Side-chain swaps in a minibinder against bacterial glutaredoxin

The target was a bacterial glutaredoxin: MAQITVYALSTCPYCKKAKTLLKELGADFEAIDVDLLPKEEQNKILEIVKKLADSCNPKVNPGFPTIVKGKTIIVGFNETKIKGLV

The starting minibinder was: MNNESPEEAAKRAEITRLIRKFNAELDEATKGMSEEELAEAYSKLETEAFLIQQKFDVKGAEALMKAIVEEYRAR

Predicted complex (target, then binder):
């Protein structure tokens, strides 16, 4: 059973909306507010998020939220896709 | 390791305040759009502003966010 990871920004309304939806669904997830991490960690996570976006669609820039479960990657908020992770 | 000066911290805080301001303006500019379009608009604004925040470029961040909001206002 793969853990859900939410890469987020603390100022992002749709990141908050994604966290709320996952909580309502009873999902077990970890949320990381990237903008609150030390700068070196922010840079590392931005590289991860960029690679994840590239694997979904090479023309997509990194975006928040980025939600990952196993091989499934969701860039941006999409209620139907997020419900599909649970 | 602390590699952020007081001046850099102030610029980061100013950009954060601008993000919140332009989020409110974007909300008004996207009124009536689909949830998918809203989510994309906010993701674009937040991501681009965060990337510029790494460079502590207050003027650049403000100009970018204003341009994004104006793009949606023109739709």
């Amino acid at each position: 059973m793969a853990q859900i990871t939410v890469y987020a920004l603390s100022t992002c309304p749709y990141c908050k909306k994604a966290k709320t939806l996952l909580k309502e669904l009873g999902a077990d997830f970890e949320a990381i507010d990237v903008d609150l991490l030390p700068k070196e960690e922010q840079n590392k996570i931005l590289e991860i998020v960029k690679k994840l976006a590239d694997s979904c669609n090479p023309k997509v820039n990194p975006g928040f939220p980025t939600i990952v479960k196993g091989k499934t990657i969701i860039v941006g908020f999409n209620e139907t896709k997020i419900k599909g992770l649970v | 390791m602390n590699n952020e000066s007081p001046e850099e911290a102030a610029k980061r805080a100013e950009i954060t305040r601008l993000i919140r301001k332009f989020n409110a303006e974007l909300d008004e500019a996207t009124k009536g759009m689909s949830e998918e379009e809203l989510a994309e608009a906010y993701s674009k604004l937040e991501t681009e502003a965060f990337l510029i925040q790494q460079k502590f470029d207050v003027k650049g961040a403000e100009a970018l966010m204003k341009a994004i909001v104006e793009e949606y206002r023109a739709r």

All structures and binding outcomes described here were predicted from computer models of the interface, and none was measured.

The first variant, E46K with E48D, was predicted to bind far more weakly than the starting sequence. In the binder's second helix, Glu46 had hydrogen-bonded to target Thr11 and rested against Thr11 and Cys12, while Glu48 only grazed target Asn61. The variant could not be placed reliably on the target, so its contacts were unknown. The charge reversal at the more engaged position 46 seemed the likelier cause, although the swaps were not separated.

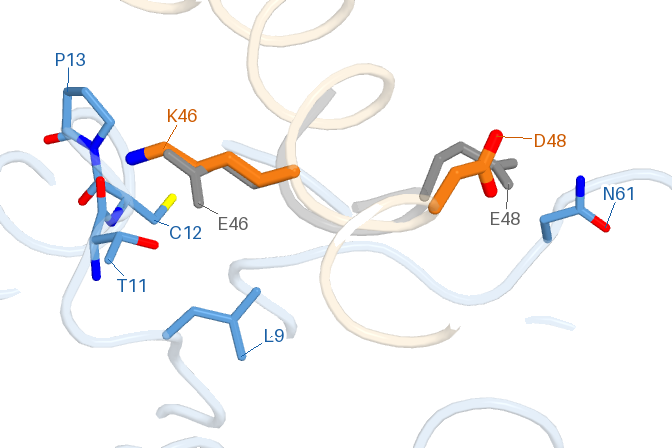
E46K and E48D laid onto the starting design's pose, with old side chains in gray, new ones in orange, and target residues including Thr11, Cys12 and Asn61 in blue. These views use one predicted model apiece and draw its polar contacts as dashes; a bond that most other predictions lack is treated as absent in the text.

Combining Y42L with F50S lowered predicted affinity. In the parent sequence, binder Tyr42 lay against target Pro13 and Tyr14, and binder Phe50 sat in a largely hydrophobic pocket formed by target Leu9, Val34, Asp35, Gln42, Leu46 and Phe64. With both aromatic rings removed from the second helix, no dependable binding arrangement emerged.

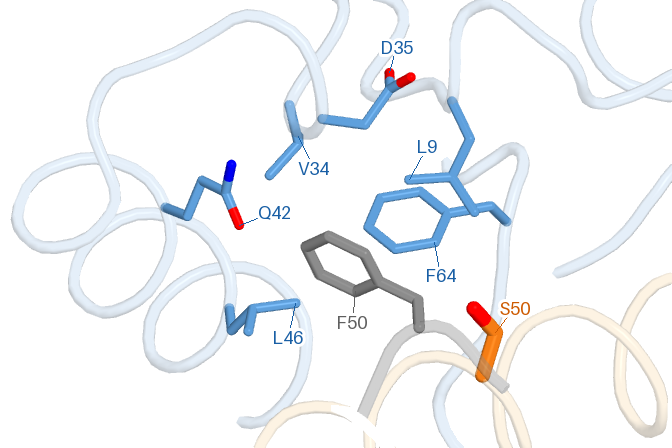
F50S, shown with target Leu9, Val34, Asp35, Gln42, Leu46 and Phe64.

F50S alone was also predicted to bind more weakly than the parent sequence, and its placement was again uncertain. This swap was therefore enough to cause a loss with binder Tyr42 intact. A small, polar serine probably could not replace the nonpolar surface that phenylalanine buried in the pocket.

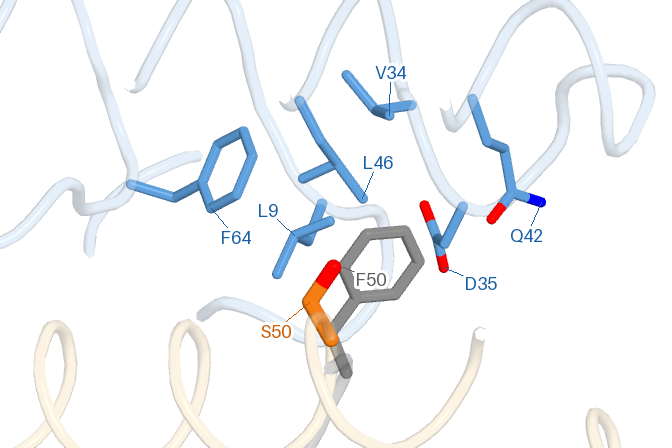
The single swap F50S among target residues including Leu9, Leu46 and Phe64.

With E46N, predicted affinity rose sharply. Binder Asn46 kept the hydrogen bond to target Thr11 and the contact with Cys12, giving up only the glutamate's packing against Thr11. The contacts alone did not explain so large a gain. One plausible reading was that a shorter, neutral amide supplied the hydrogen bond without the cost of stripping water from a charged group. This variant became the parent sequence.

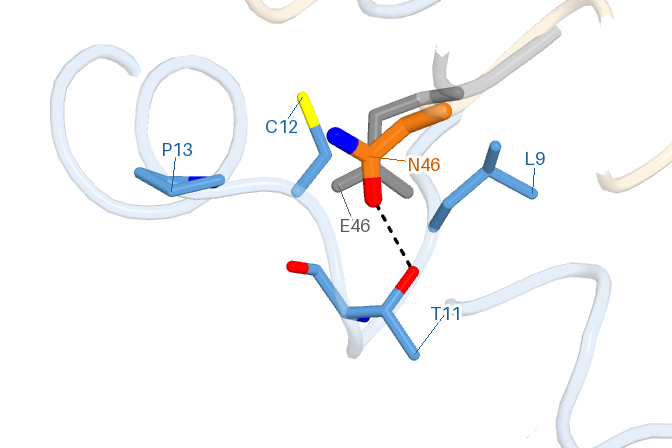
E46N beside target Leu9, Thr11, Cys12 and Pro13.

A variant carrying L38I and N46E was predicted to bind much more weakly. Binder Ile38, in the second helix, touched target Tyr14 as leucine had, and the restored Glu46 resumed its earlier contacts with target Thr11 and Cys12. Because the exchange at position 46 had already been tested alone, the return of glutamate most likely accounted for the loss.

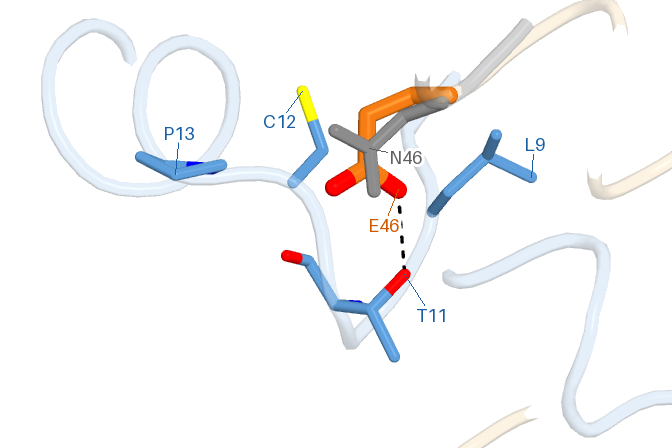
N46E with the target segment containing Leu9, Thr11, Cys12 and Pro13.

The pair L38R and Y42F raised predicted affinity, and both swaps were carried forward. Binder Arg38 still leaned on target Tyr14, and binder Phe42 covered target Pro13 and Tyr14 as tyrosine had. Arginine can lie favorably against an aromatic ring, and removing a hydroxyl can make a side chain easier to bury. With the partners unchanged and the swaps made together, however, neither could be given the credit.

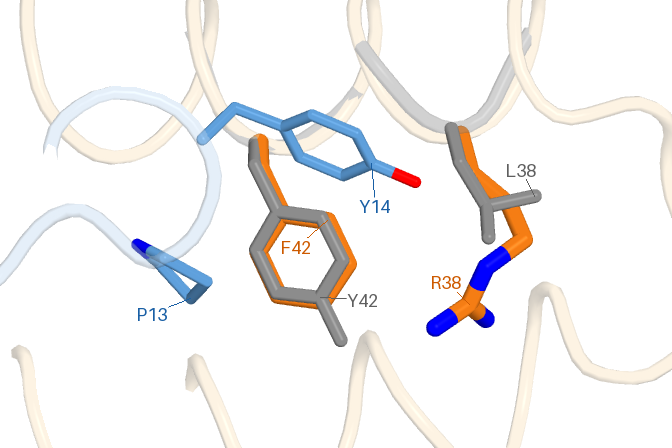
Y42F and L38R next to target Pro13 and Tyr14.

A39L caused a steep fall in predicted affinity. Binder Leu39 met the same target residues as alanine, Tyr14 and Phe77, but contacts disappeared farther along the second helix. Binder Thr47 lost its contact with target Gly63 and its hydrogen bond to the Phe64 backbone, and binder Phe50 no longer reached target Phe64. The larger side chain apparently acted as a wedge that kept the helix from lying flat.

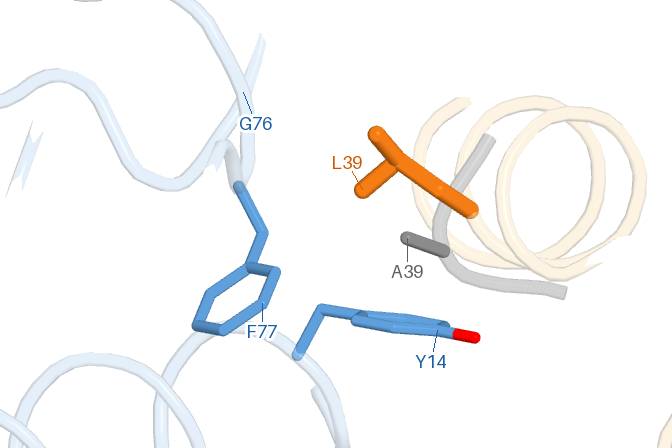
A39L facing target Tyr14, Gly76 and Phe77.

The variant with N2Y and A39M was predicted to bind more weakly. Near the binder's N-terminus, Asn2 had only brushed target Pro38 and Lys39, whereas Tyr2 settled against Pro38. Binder Met39 kept its contacts with target Tyr14 and Phe77 and added Gly76. These extra contacts did not explain the decline, though crowding at position 39 would be consistent with the leucine result.

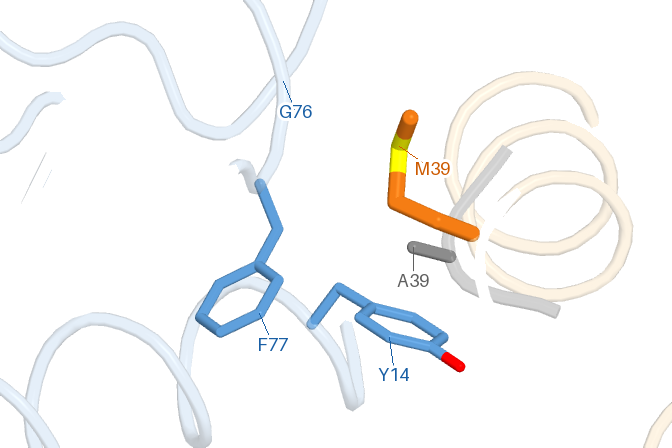
A39M alongside target Tyr14, Gly76 and Phe77.

When F50L was paired with F56A, predicted affinity fell a long way. Of the target pocket, binder Leu50 reached only Asp35 and Leu46, and Ala56, in a binder loop, lost the contact that Phe56 had made with target Lys39. Binder Thr47 also lost its hold on target Gly63 and the Phe64 backbone, and binder Leu51 left target Leu46. New contacts from binder Gln54 to target Lys39 and Asn43 did not compensate. An underfilled pocket probably contributed, but its share could not be isolated.

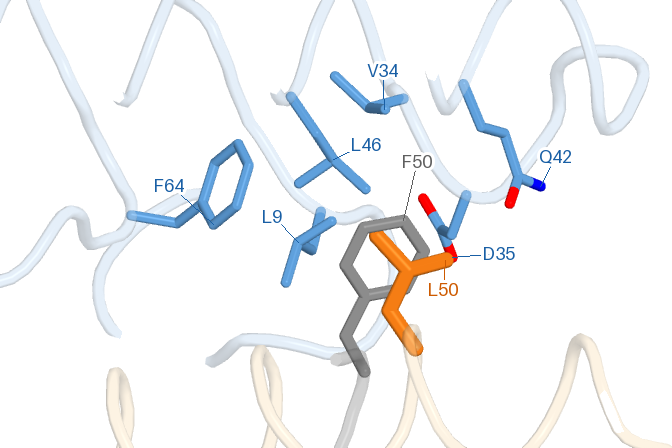
F50L surrounded by target Leu9, Val34, Asp35, Gln42, Leu46 and Phe64.

F42L left predicted affinity essentially unchanged, and the parent sequence kept Phe42. Binder Leu42 stayed against target Tyr14 but no longer touched Pro13. This suggested that a nonpolar contact with target Tyr14 was sufficient here and that an aromatic ring was optional.

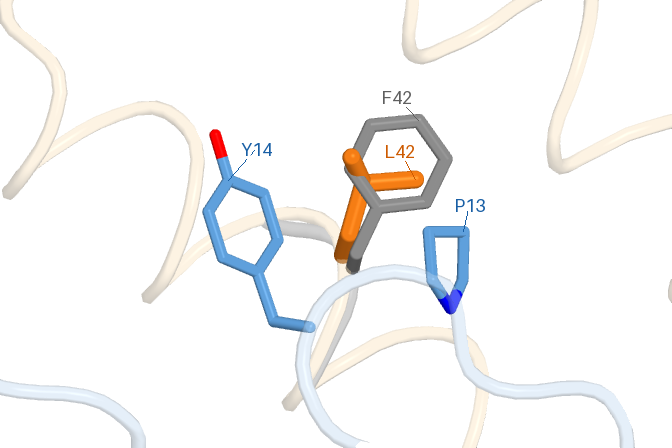
F42L near target Pro13 and Tyr14.

Together, N23E and A39L gave a variant predicted to bind far more weakly. In the parent sequence, Asn23 of the first helix hydrogen-bonded to the backbone of target Thr11 and touched Pro13, while binder Ala39 fitted against target Tyr14 and Phe77. The modeled complex was too uncertain to show new contacts. Glutamate lacks asparagine's hydrogen-bond donor, but A39L had caused a large loss by itself, so the effect of N23E remained unresolved.

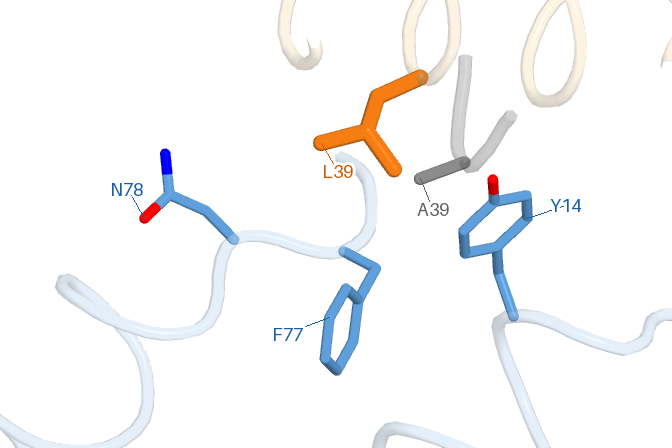
A39L with target Tyr14, Phe77 and Asn78.

Introducing E35M and Q54H reduced predicted affinity. Binder Glu35, early in the second helix, had formed a salt bridge with target Lys17 and lain against Tyr14, whereas Met35 touched target Phe77 instead. Toward the other end of the helix, binder Gln54 had hydrogen-bonded to target Gln42 and contacted Leu46, while His54 only rested on target Lys39. Each swap removed a polar interaction, and either or both could have mattered.

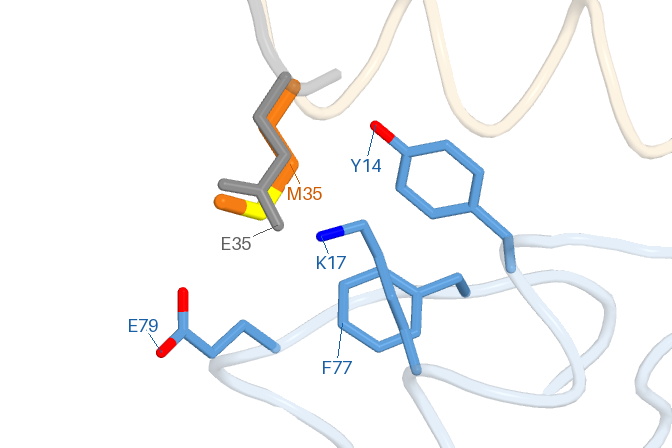
E35M amid target Tyr14, Lys17, Phe77 and Glu79.

The E8D and R38M variant was predicted to bind about as tightly as the parent sequence and was not retained. Glu8, in the binder's first helix, had made only glancing contact with target Lys39, and Asp8 had no consistent partner. Binder Met38 lay against target Tyr14 as arginine had, suggesting that a positive charge was not essential at position 38.

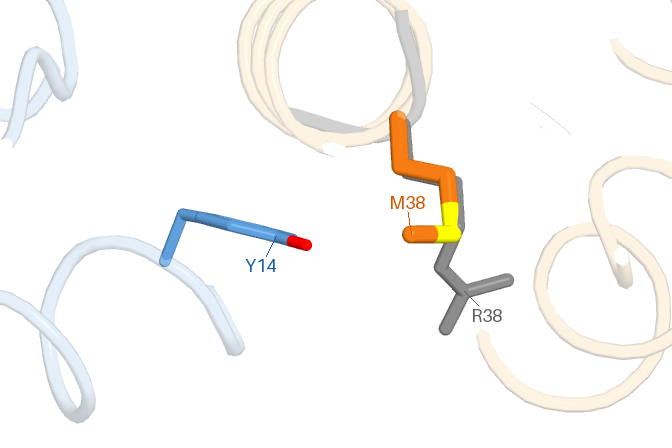
R38M beside target Tyr14.

With A39I and N46S, predicted affinity dropped sharply. Binder Ile39 still touched target Tyr14 and Phe77, while binder Ser46 stayed against target Cys12 but lacked the hydrogen bond to Thr11. Binder Arg38, Thr47 and Phe50 lost their packing against target Tyr14, Gly63 and Phe64, respectively, although binder Gln54 gained a hydrogen bond to target Asn43. The pattern resembled the disturbance caused by A39L, but the missing bond at position 46 may also have contributed.

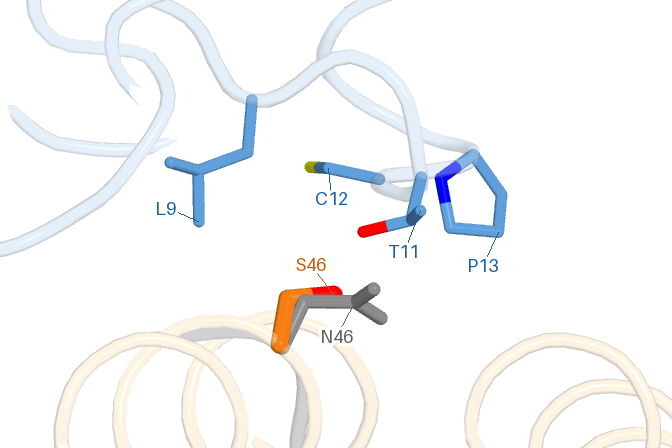
N46S next to target Leu9, Thr11, Cys12 and Pro13.

The combination of F50D and F56Q was predicted to bind much more weakly. Binder Asp50 touched only Leu9 and Asp35 of the target pocket, placing its negative charge close to that of Asp35. Binder Gln56 did not maintain the contact with target Lys39, and binder Leu51 separated from target Leu46. Charge repulsion and lost hydrophobic packing were both likely penalties, though the two swaps could not be weighed separately.

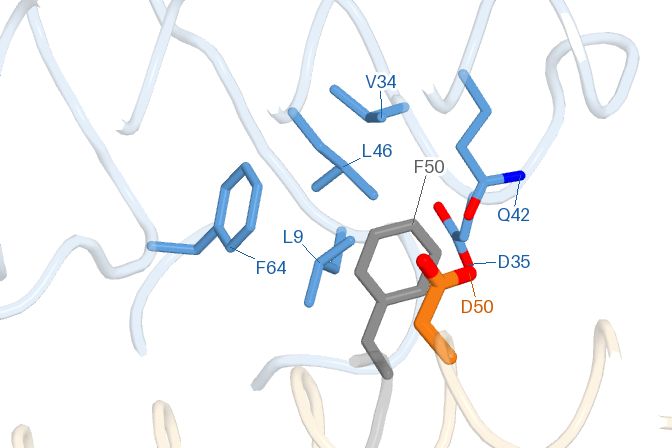
F50D with target residues including Leu9, Asp35, Leu46 and Phe64.

The variant bearing S43M and F56Y was predicted to bind more tightly and became the parent sequence. Binder Ser43, in the second helix, had hydrogen-bonded to the backbone of target Phe64, whereas Met43 spread across target Gly63, Phe64, Val75 and Gly76. Binder Tyr56 formed a hydrogen bond with target Lys39, which phenylalanine had simply rested against. The gain could have come from the broader packing, the new hydrogen bond or both.

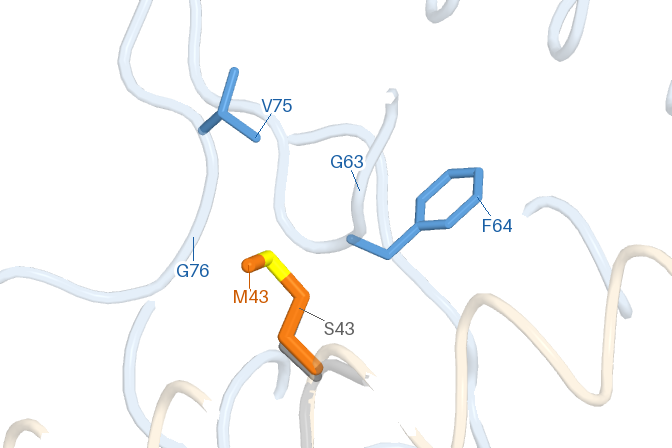
S43M facing target Gly63, Phe64, Val75 and Gly76.

Pairing N46W with L51V lowered predicted affinity greatly. Binder Trp46 contacted target Leu9, Thr11, Cys12 and Pro13 but lacked asparagine's hydrogen bond to Thr11, while binder Val51 kept leucine's contact with target Leu46. In the binder's first helix, Ile19 lost target Thr11, and Asn23 lost both its bond to the Thr11 backbone and its contact with target Pro13. The bulky indole probably displaced that helix, although an effect of L51V was not excluded.

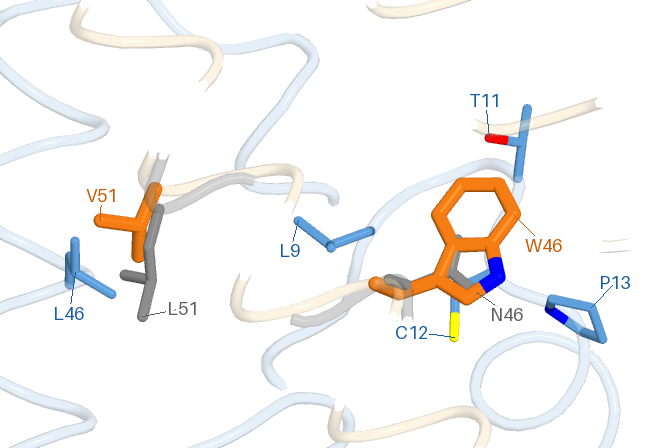
N46W and L51V with target Leu9, Thr11, Cys12, Pro13 and Leu46.

The best design overall carried L38R, Y42F, S43M, E46N and F56Y. It was predicted to bind far more tightly than the starting minibinder, and its interface was modeled with confidence.

Its sequence was: MNNESPEEAAKRAEITRLIRKFNAELDEATKGMSEEERAEAFMKLNTEAFLIQQKYDVKGAEALMKAIVEEYRAR

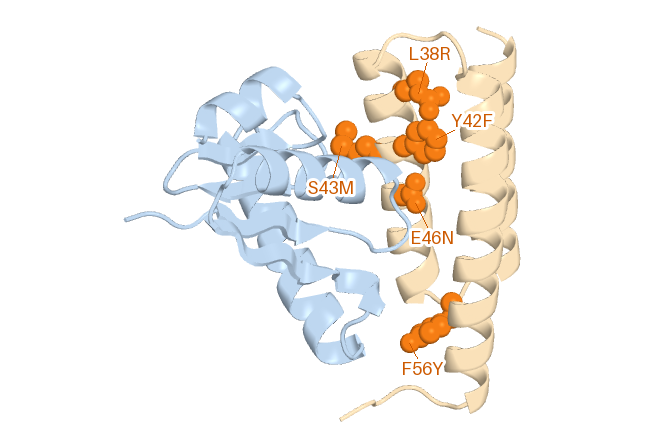
The whole final complex, with the target in pale blue, the binder in pale orange and the side chains that differ from the start as orange spheres.

Overall, the predictions favored a binder whose second helix lay closely along the target, supported by Ile19 and Asn23 of the first helix around target Thr11 and Pro13. The clearest preferences were at binder positions 46, 50 and 39. Position 46 was best served by a compact, neutral asparagine hydrogen-bonded to target Thr11, and position 50 by a phenylalanine filling the pocket around target Leu9, Leu46 and Phe64. At position 39, a small alanine against target Tyr14 and Phe77 appeared to let binder Thr47 sit closely on target Gly63 and Phe64.

Binder positions 38 and 42 were more tolerant, accepting arginine or methionine and phenylalanine or leucine, respectively, all of which covered target Tyr14. The predictions also favored binder Met43 for packing and Tyr56 for hydrogen bonding, along with Glu35 and Gln54 as polar partners for target Lys17 and Gln42, although that evidence came from paired swaps. They disfavored variants with added bulk at position 39, a charged or very large residue at 46, or a smaller or acidic residue at 50. Touching more of the target did not by itself raise predicted affinity, and several of the largest losses came with broken contacts well away from the swapped residue.